The target is a cyclic nucleotide-binding domain-containing protein, and the binder is a 120-residue nanobody. The site combines a stretch of strands and their connecting loop with a helix bearing both hydrophobic and polar side chains.

Target sequence: MFKEYKTNDLITIKLSNGEELLCKFLSTNEGYVEVEKGLVLMQGPQGIALGTFFSTANPEKAIKIASNNITAIAEINPKLKDQYNNVFSKIKTTAKPNIIV

Starting nanobody: QVQLQESGGGLVQAGGSLRLSCAASGSTFGFLQEGWYRQAPGKQRELVAHSVLQELINYADSVKGRFTISRDNAKNTVYLQMNSLKPEDTAVYYCNANRLNDSYDVDEYWGQGTQVTVSS

Predicted starting complex, target first:
């Protein structure tokens, strides 16, 4: 149980496969944690990069992470917090039409 | 280590079209944002268009519907298609990209710029 986190906190999760996920905390439930807007830290020949965690998932919707696949959880690194916010909070998508019905 | 080179600028009549190209030499692995800025004489440099993680595309309101950003991965090149050009689009256009470094700071890359002049 992740009692010290509140909805919309920016967190990082070490997954059981070793990946490090940056995301927004939504809620904890029995057996899973709900998060949204996940980015995964990747290593490559030119250093580190951020990539989409769950490319086939709807990026506007929450995802559920099984609690038994979480190795660790922490607050997001402050420098990464700025970069995370630049991706999601400062830059709005134009993928949906602007027509309100 | 990464160098960006713009091409495709020039003089064009109002209502015309141009396509700018930005070719990258070196690895573009981990580019977080890539796109185009412009600067007219006496004005601040402004965002024209950029893509984030090659998925999320944003345009300045002044160019929305007229300009289109795209990418050719095989050529490692980003394009800006500019249609229905107006004299107020006259500026130096700069290609820009960025990515994280090992200290989680952002490394930014800029091209030298290409002049676009739209005559009335």
């Amino acid at each position: 149980m992740f009692k010290e986190y509140k909805t919309n906190d920016l967190i990082t999760i070490k997954l059981s496969n070793g990946e490090e996920l940056l995301c927004k905390f939504l809620s904890t439930n029995e057996g899973y944690v709900e998060v949204e807007k996940g980015l995964v830290l990747m290593q490559g020949p030119q250093g580190i990069a951020l990539g989409t965690f769950f490319s086939t998932a709807n990026p506007e919707k929450a995802i559920k992470i099984a609690s038994n696949n979480i190795t660790a959880i922490a607050e997001i690194n402050p420098k990464l917090k700025d970069q995370y916010n630049n991706v999601f909070s400062k830059i709005k998508t134009t993928a949906k039409p602007n027509i309100i019905v | 280590q990464v160098q960006l080179q713009e091409s495709g600028g020039g003089l064009v009549q109002a209502g015309g079209s141009l396509r700018l190209s930005c070719a990258a030499s070196g690895s573009t692995f981990g580019f977080l944002q890539e796109g185009w800025y412009r600067q007219a004489p006496g004005k601040q440099r402004e965002l024209v268009a950029h893509s984030v993680l090659q998925e999320l595309i944003n345009y300045a309101d002044s160019v929305k519907g007229r300009f289109t950003i795209s990418r050719d991965n095989a050529k490692n090149t980003v394009y800006l298609q500019m249609n229905s050009l107006k004299p107020e689009d006259t500026a130096v256009y700069y290609c820009n990209a960025n990515r994280l470094n090992d200290s989680y700071d952002v490394d930014e890359y800029w091209g030298q710029g290409t002049q676009v002049t739209v005559s009335s």

At the outset, CDR1 lies against the target loop around Q46, CDR2 meets target V87 and I91, and CDR3 spans target I48, L50, K79 and Q83. Numbering is sequential along each chain, with no antibody scheme. All structures and binding effects here are computed rather than measured, and may be mistaken. Each design is compared with the template, the best design so far.

## Design 1: L56F

Binder L56, in CDR2, only grazes target V87. Modelled in the complex, L56F is seemingly a stronger binder and becomes the template. The ring rests on target T52 and I91, probably filling space that leucine leaves open. The pose also shifts, and binder Q33 gains a hydrogen bond to target K90, so the benefit may not all be local.

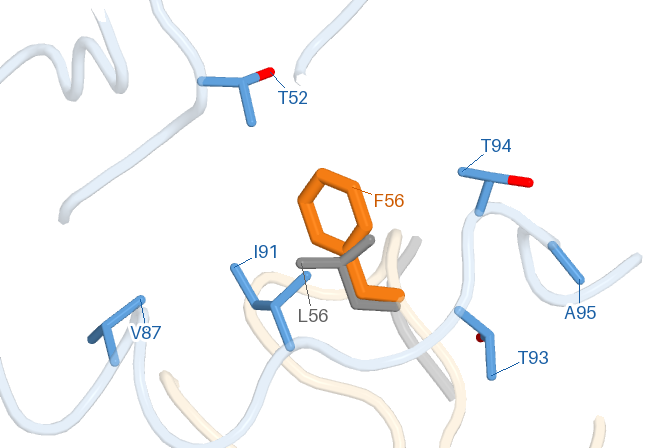
L56F near target T52, V87 and I91, with the old side chain gray, the new one orange and target residues blue. Each close-up shows one of several predicted models, with close polar atoms joined by dashes; the discussion ignores those that don't recur across predictions.

## Design 2: G30Y

Binder G30, in CDR1, brushes target I48 and A49. Set against the template, G30Y has far inferior predicted binding. No reliable pose emerges, and a plausible reading is that the ring has no room beside the strand.

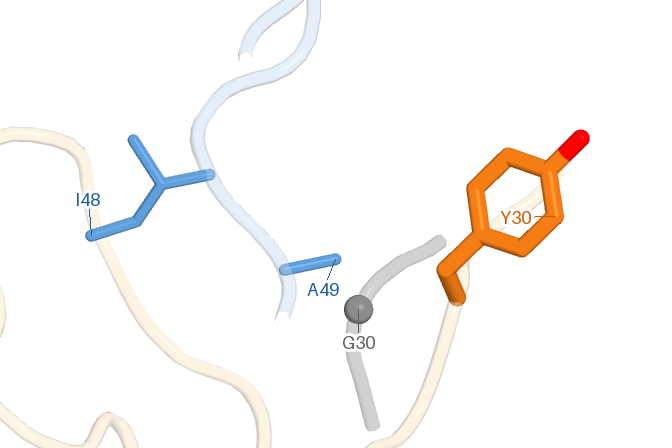
G30Y laid onto the earlier pose, beside target I48 and A49.

## Design 3: G30T

G30T puts a smaller side chain at the same glycine, next to target I48 and A49. The variant is predicted to bind far less strongly than the template. Again it cannot be placed confidently, suggesting that this position needs either glycine's tiny size or its backbone freedom.

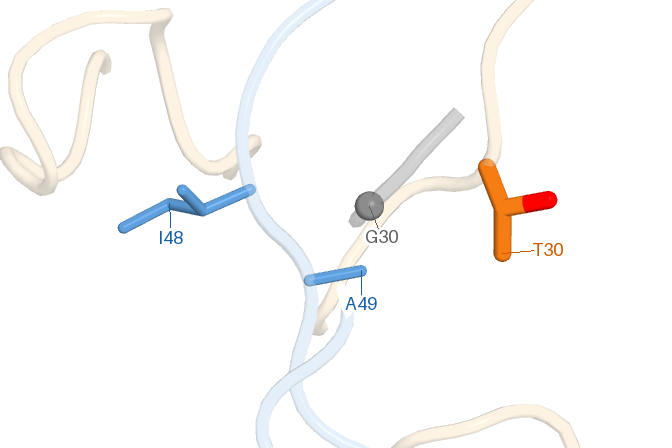
G30T laid onto the earlier pose, beside target I48 and A49.

## Design 4: L100Y

Binder L100, in CDR3, nestles against target I48, L50 and Q83. Modelling L100Y suggests much poorer binding. The pose is uncertain, but a rigid ring with a polar tip probably fits badly between strand and helix.

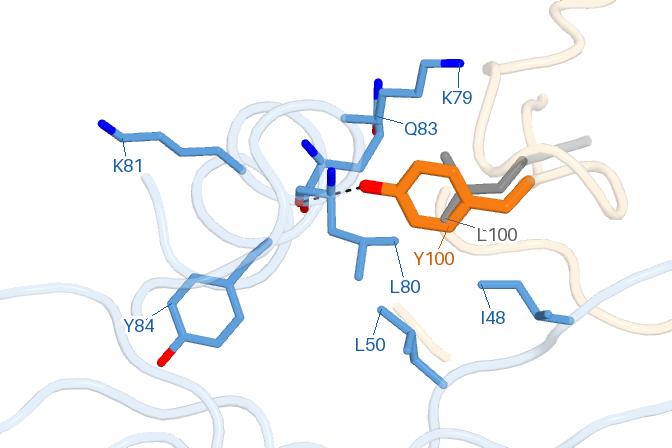
L100Y among target I48, L50, L80, Q83 and Y84.

## Design 5: Q33F

Binder Q33, in CDR1, lies against target K90 and hydrogen-bonds to it. With Q33F, predicted association is favored over the template, and the swap is kept. The ring covers target N86, V87 and K90. Burying this helix surface, perhaps including the lysine's hydrocarbon stem, seems to outweigh the lost hydrogen bond.

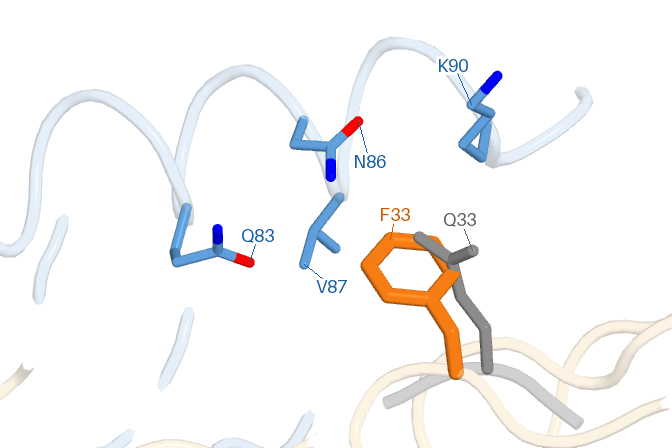
Q33F beside target N86, V87 and K90.

## Design 6: Y104K

Binder Y104, in CDR3, touches target L41, I48, N77, K79 and L80. When you put in Y104K, predicted affinity falls sharply. There is no dependable pose. Lysine likely sacrifices broad aromatic packing while bringing a positive charge near target K79.

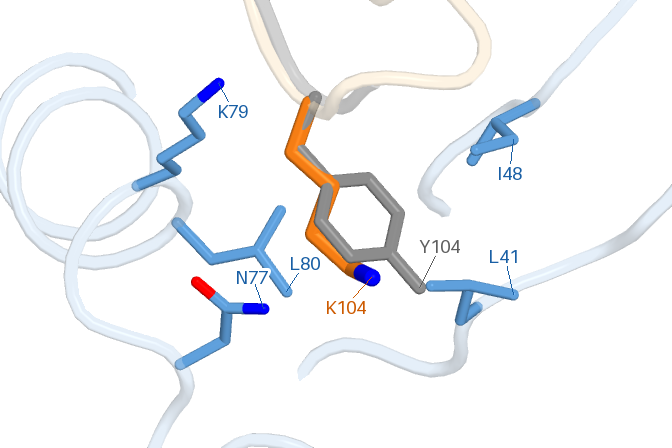
Y104K laid onto the earlier pose, with target L41, I48, N77, K79 and L80.

## Design 7: V106L

Binder V106, in CDR3, leans on target Q83. The modelled V106L variant seems no different as a binder, so valine stays. Leucine meets the same glutamine, and the contacts gained elsewhere bring no evident benefit.

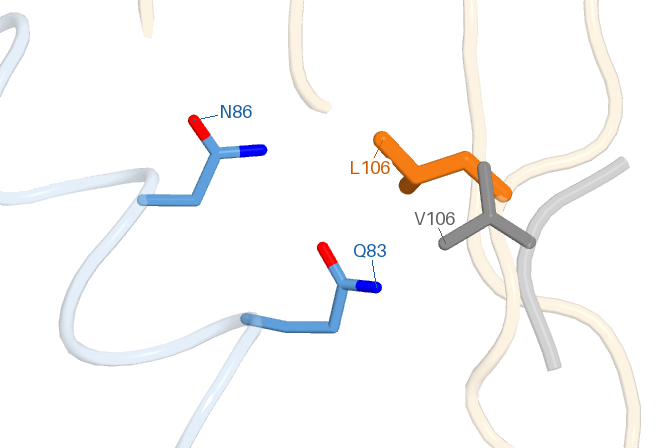
V106L beside target Q83 and N86.

## Design 8: E55Y

Binder E55, in CDR2, shares a backbone-to-backbone hydrogen bond with target N98. Compared with the template, E55Y is computed to be inferior. Tyrosine finds no lasting partner. Because the lost bond belongs to the backbone, the swap may act by changing how the loop sits.

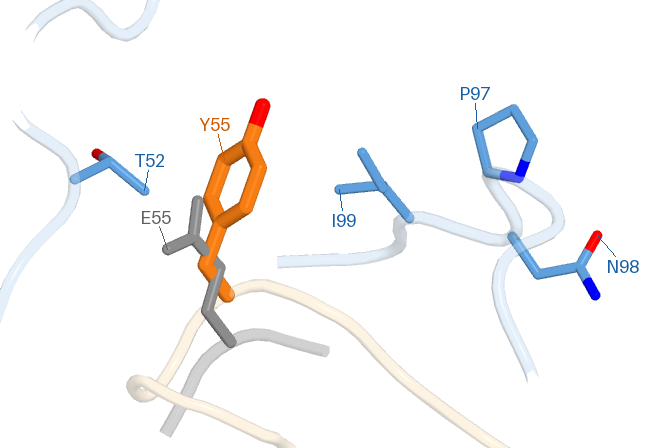
E55Y near target T52, P97, N98 and I99.

## Design 9: F56L

F56L restores the original leucine where binder F56 covers target T52 and I91. This variant is expected to bind far less strongly than the template. Leucine touches target I91 and T93 but misses T52, supporting the idea that the ring usefully bridges T52 and I91.

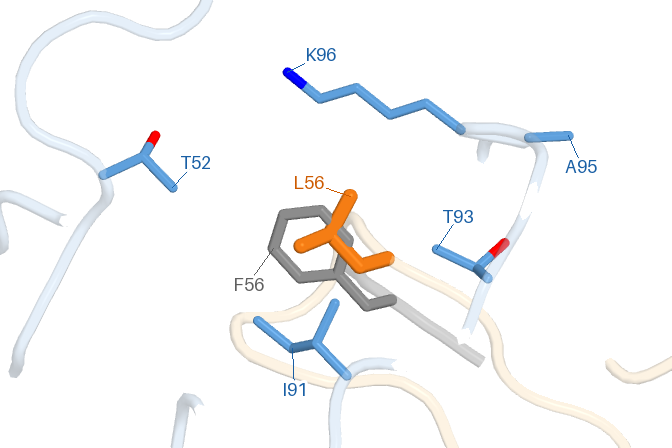
F56L beside target T52, I91 and T93.

## Design 10: L53R

Binder L53, in CDR2, sits on target L50 and V87. The calculation for L53R suggests poorer binding. Arginine hydrogen-bonds to target T52 and the L50 backbone, while binder F33 and F56 each lose some packing. The new polar bonds apparently cannot repay the lost hydrophobic contact.

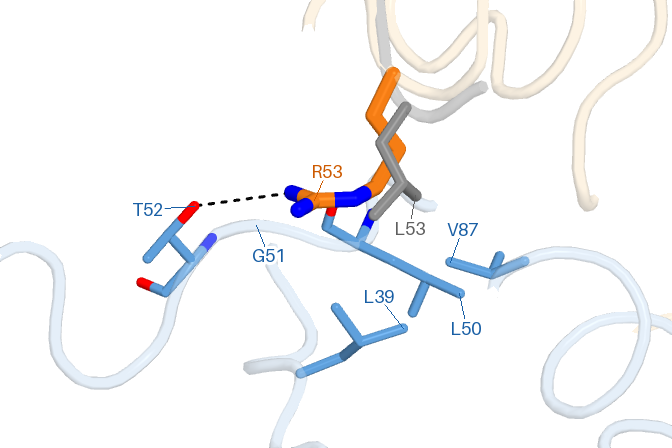
L53R, with the old binder laid onto the new pose, near target L50, T52 and V87.

## Design 11: F31I

Binder F31, in CDR1, makes no persistent contact with the target. For the binder carrying F31I, modelled association is favored, and this becomes the template. Isoleucine does not engage the target either, though binder H50 gains contact with target K90, and binder L100 with target I48 and A49. The effect may be indirect, since local contacts do not explain it.

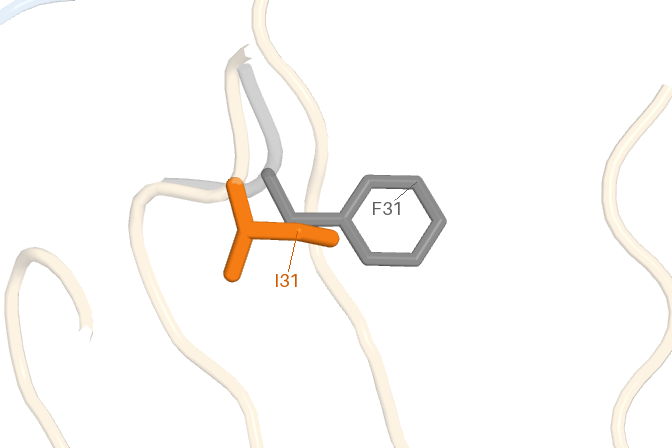
F31I, with no target residue close enough to be drawn.

## Design 12: L100W

Binder L100 now contacts target I48, A49, L50 and Q83. Put in L100W, and expected affinity drops steeply. Tryptophan reaches further, to target L22, L80, Y84 and V87, but the pose shifts and binder S27 and F29 lose contacts. Accommodating the large ring seems to pull CDR1 out of place.

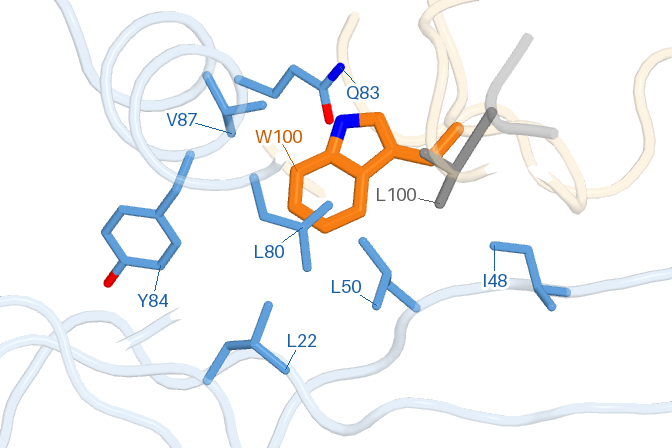
L100W among target L22, L50, L80, Y84 and V87.

## Design 13: S51T

Binder S51, in CDR2, has no stable partner on the target. In the modelled complex, S51T appears neither stronger nor weaker, and is not kept. Threonine also stays unengaged, which probably explains the tie.

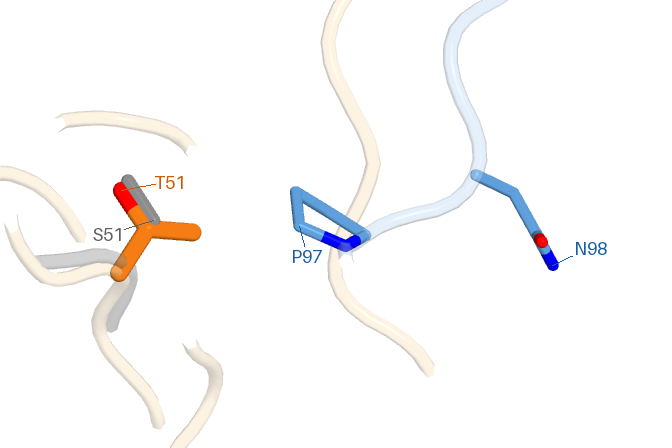
S51T with target P97 and N98.

## Design 14: F29Y

Binder F29, in CDR1, spreads along the target's strands and loop from M42 to A49. Set against the template, F29Y is about indistinguishable in predicted binding, so phenylalanine remains. Tyrosine holds target Q46 through A49 but releases M42 through G44, hinting that the retained stretch is enough.

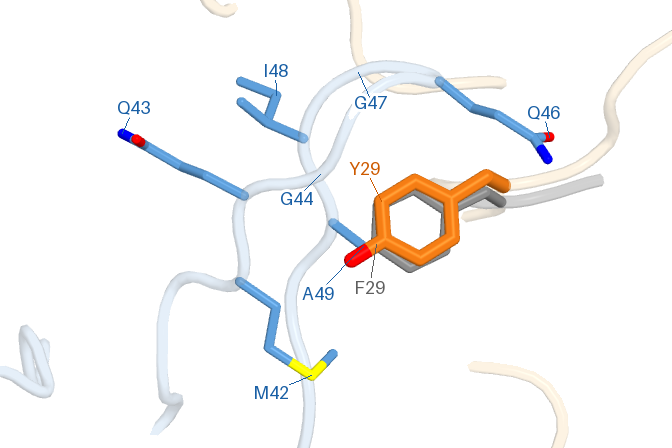
F29Y beside target M42, Q43, G44 and Q46 through A49.

## Design 15: L100E

L100E introduces an acid where the binder's leucine meets target I48, A49, L50 and Q83. The variant is computed to bind much more weakly than the template. No convincing pose is found. Burying a carboxylate on this mostly hydrophobic patch is likely too costly.

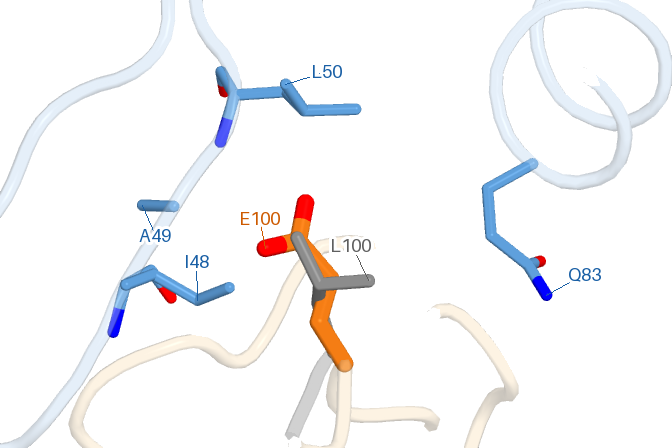
L100E laid onto the earlier pose, with target I48, A49, L50 and Q83.

## Design 16: H50R

Binder H50, in CDR2, rests against target K90. With H50R, predicted association is on par with the template, which stays unchanged. Arginine touches the same lysine, so the two side chains may serve equally, although binder N58 loses contact with target K92.

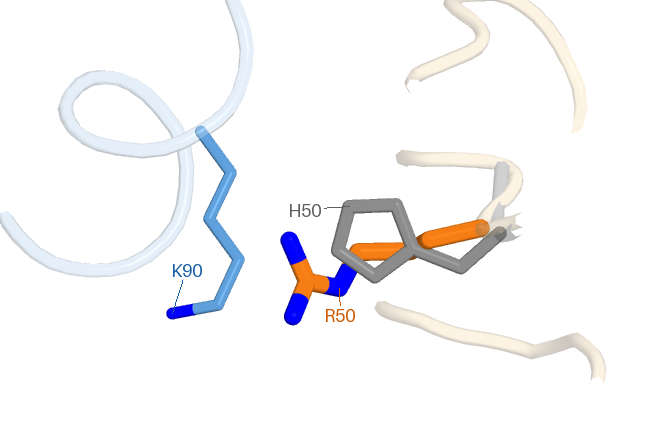
H50R beside target K90.

## The resulting nanobody

The best overall is design 11, carrying L56F, Q33F and F31I. It is predicted to bind far better than the starting nanobody, with a confidently modelled interface.

Final sequence: QVQLQESGGGLVQAGGSLRLSCAASGSTFGILFEGWYRQAPGKQRELVAHSVLQEFINYADSVKGRFTISRDNAKNTVYLQMNSLKPEDTAVYYCNANRLNDSYDVDEYWGQGTQVTVSS

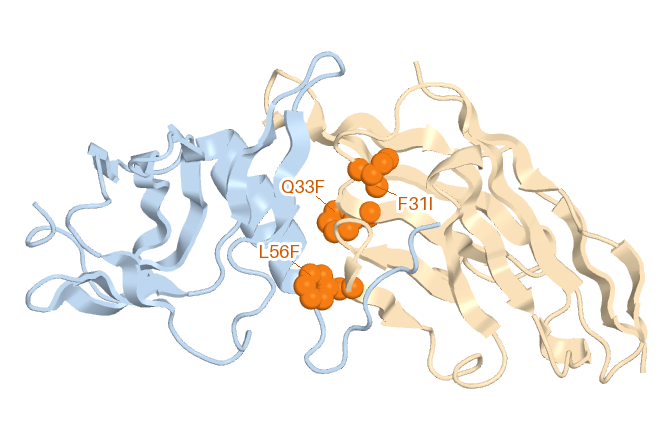
The final complex, with the target pale blue, the binder pale orange and the side chains changed by F31I, Q33F and L56F as orange spheres.

## What this target wants

The predictions favor closely fitted hydrophobic packing across target I48, L50, V87 and I91. On the binder, that means leucine at 53 and 100, phenylalanine at 33 against the helix, and phenylalanine at 56 across target T52 and I91. They also favor keeping tyrosine at 104, glycine at 30 and an aromatic ring at 29, where phenylalanine and tyrosine both serve. Isoleucine is preferred to phenylalanine at 31 for reasons that remain unclear, while the swaps tried at 50, 51 and 106 make little difference.

The models argue against the charged replacements tried at binder positions 53, 100 and 104, large rings at 100, added bulk at 30 and tyrosine at 55. Extra contacts or hydrogen bonds do not in themselves improve predicted binding, particularly when neighboring residues must give up their packing to make room.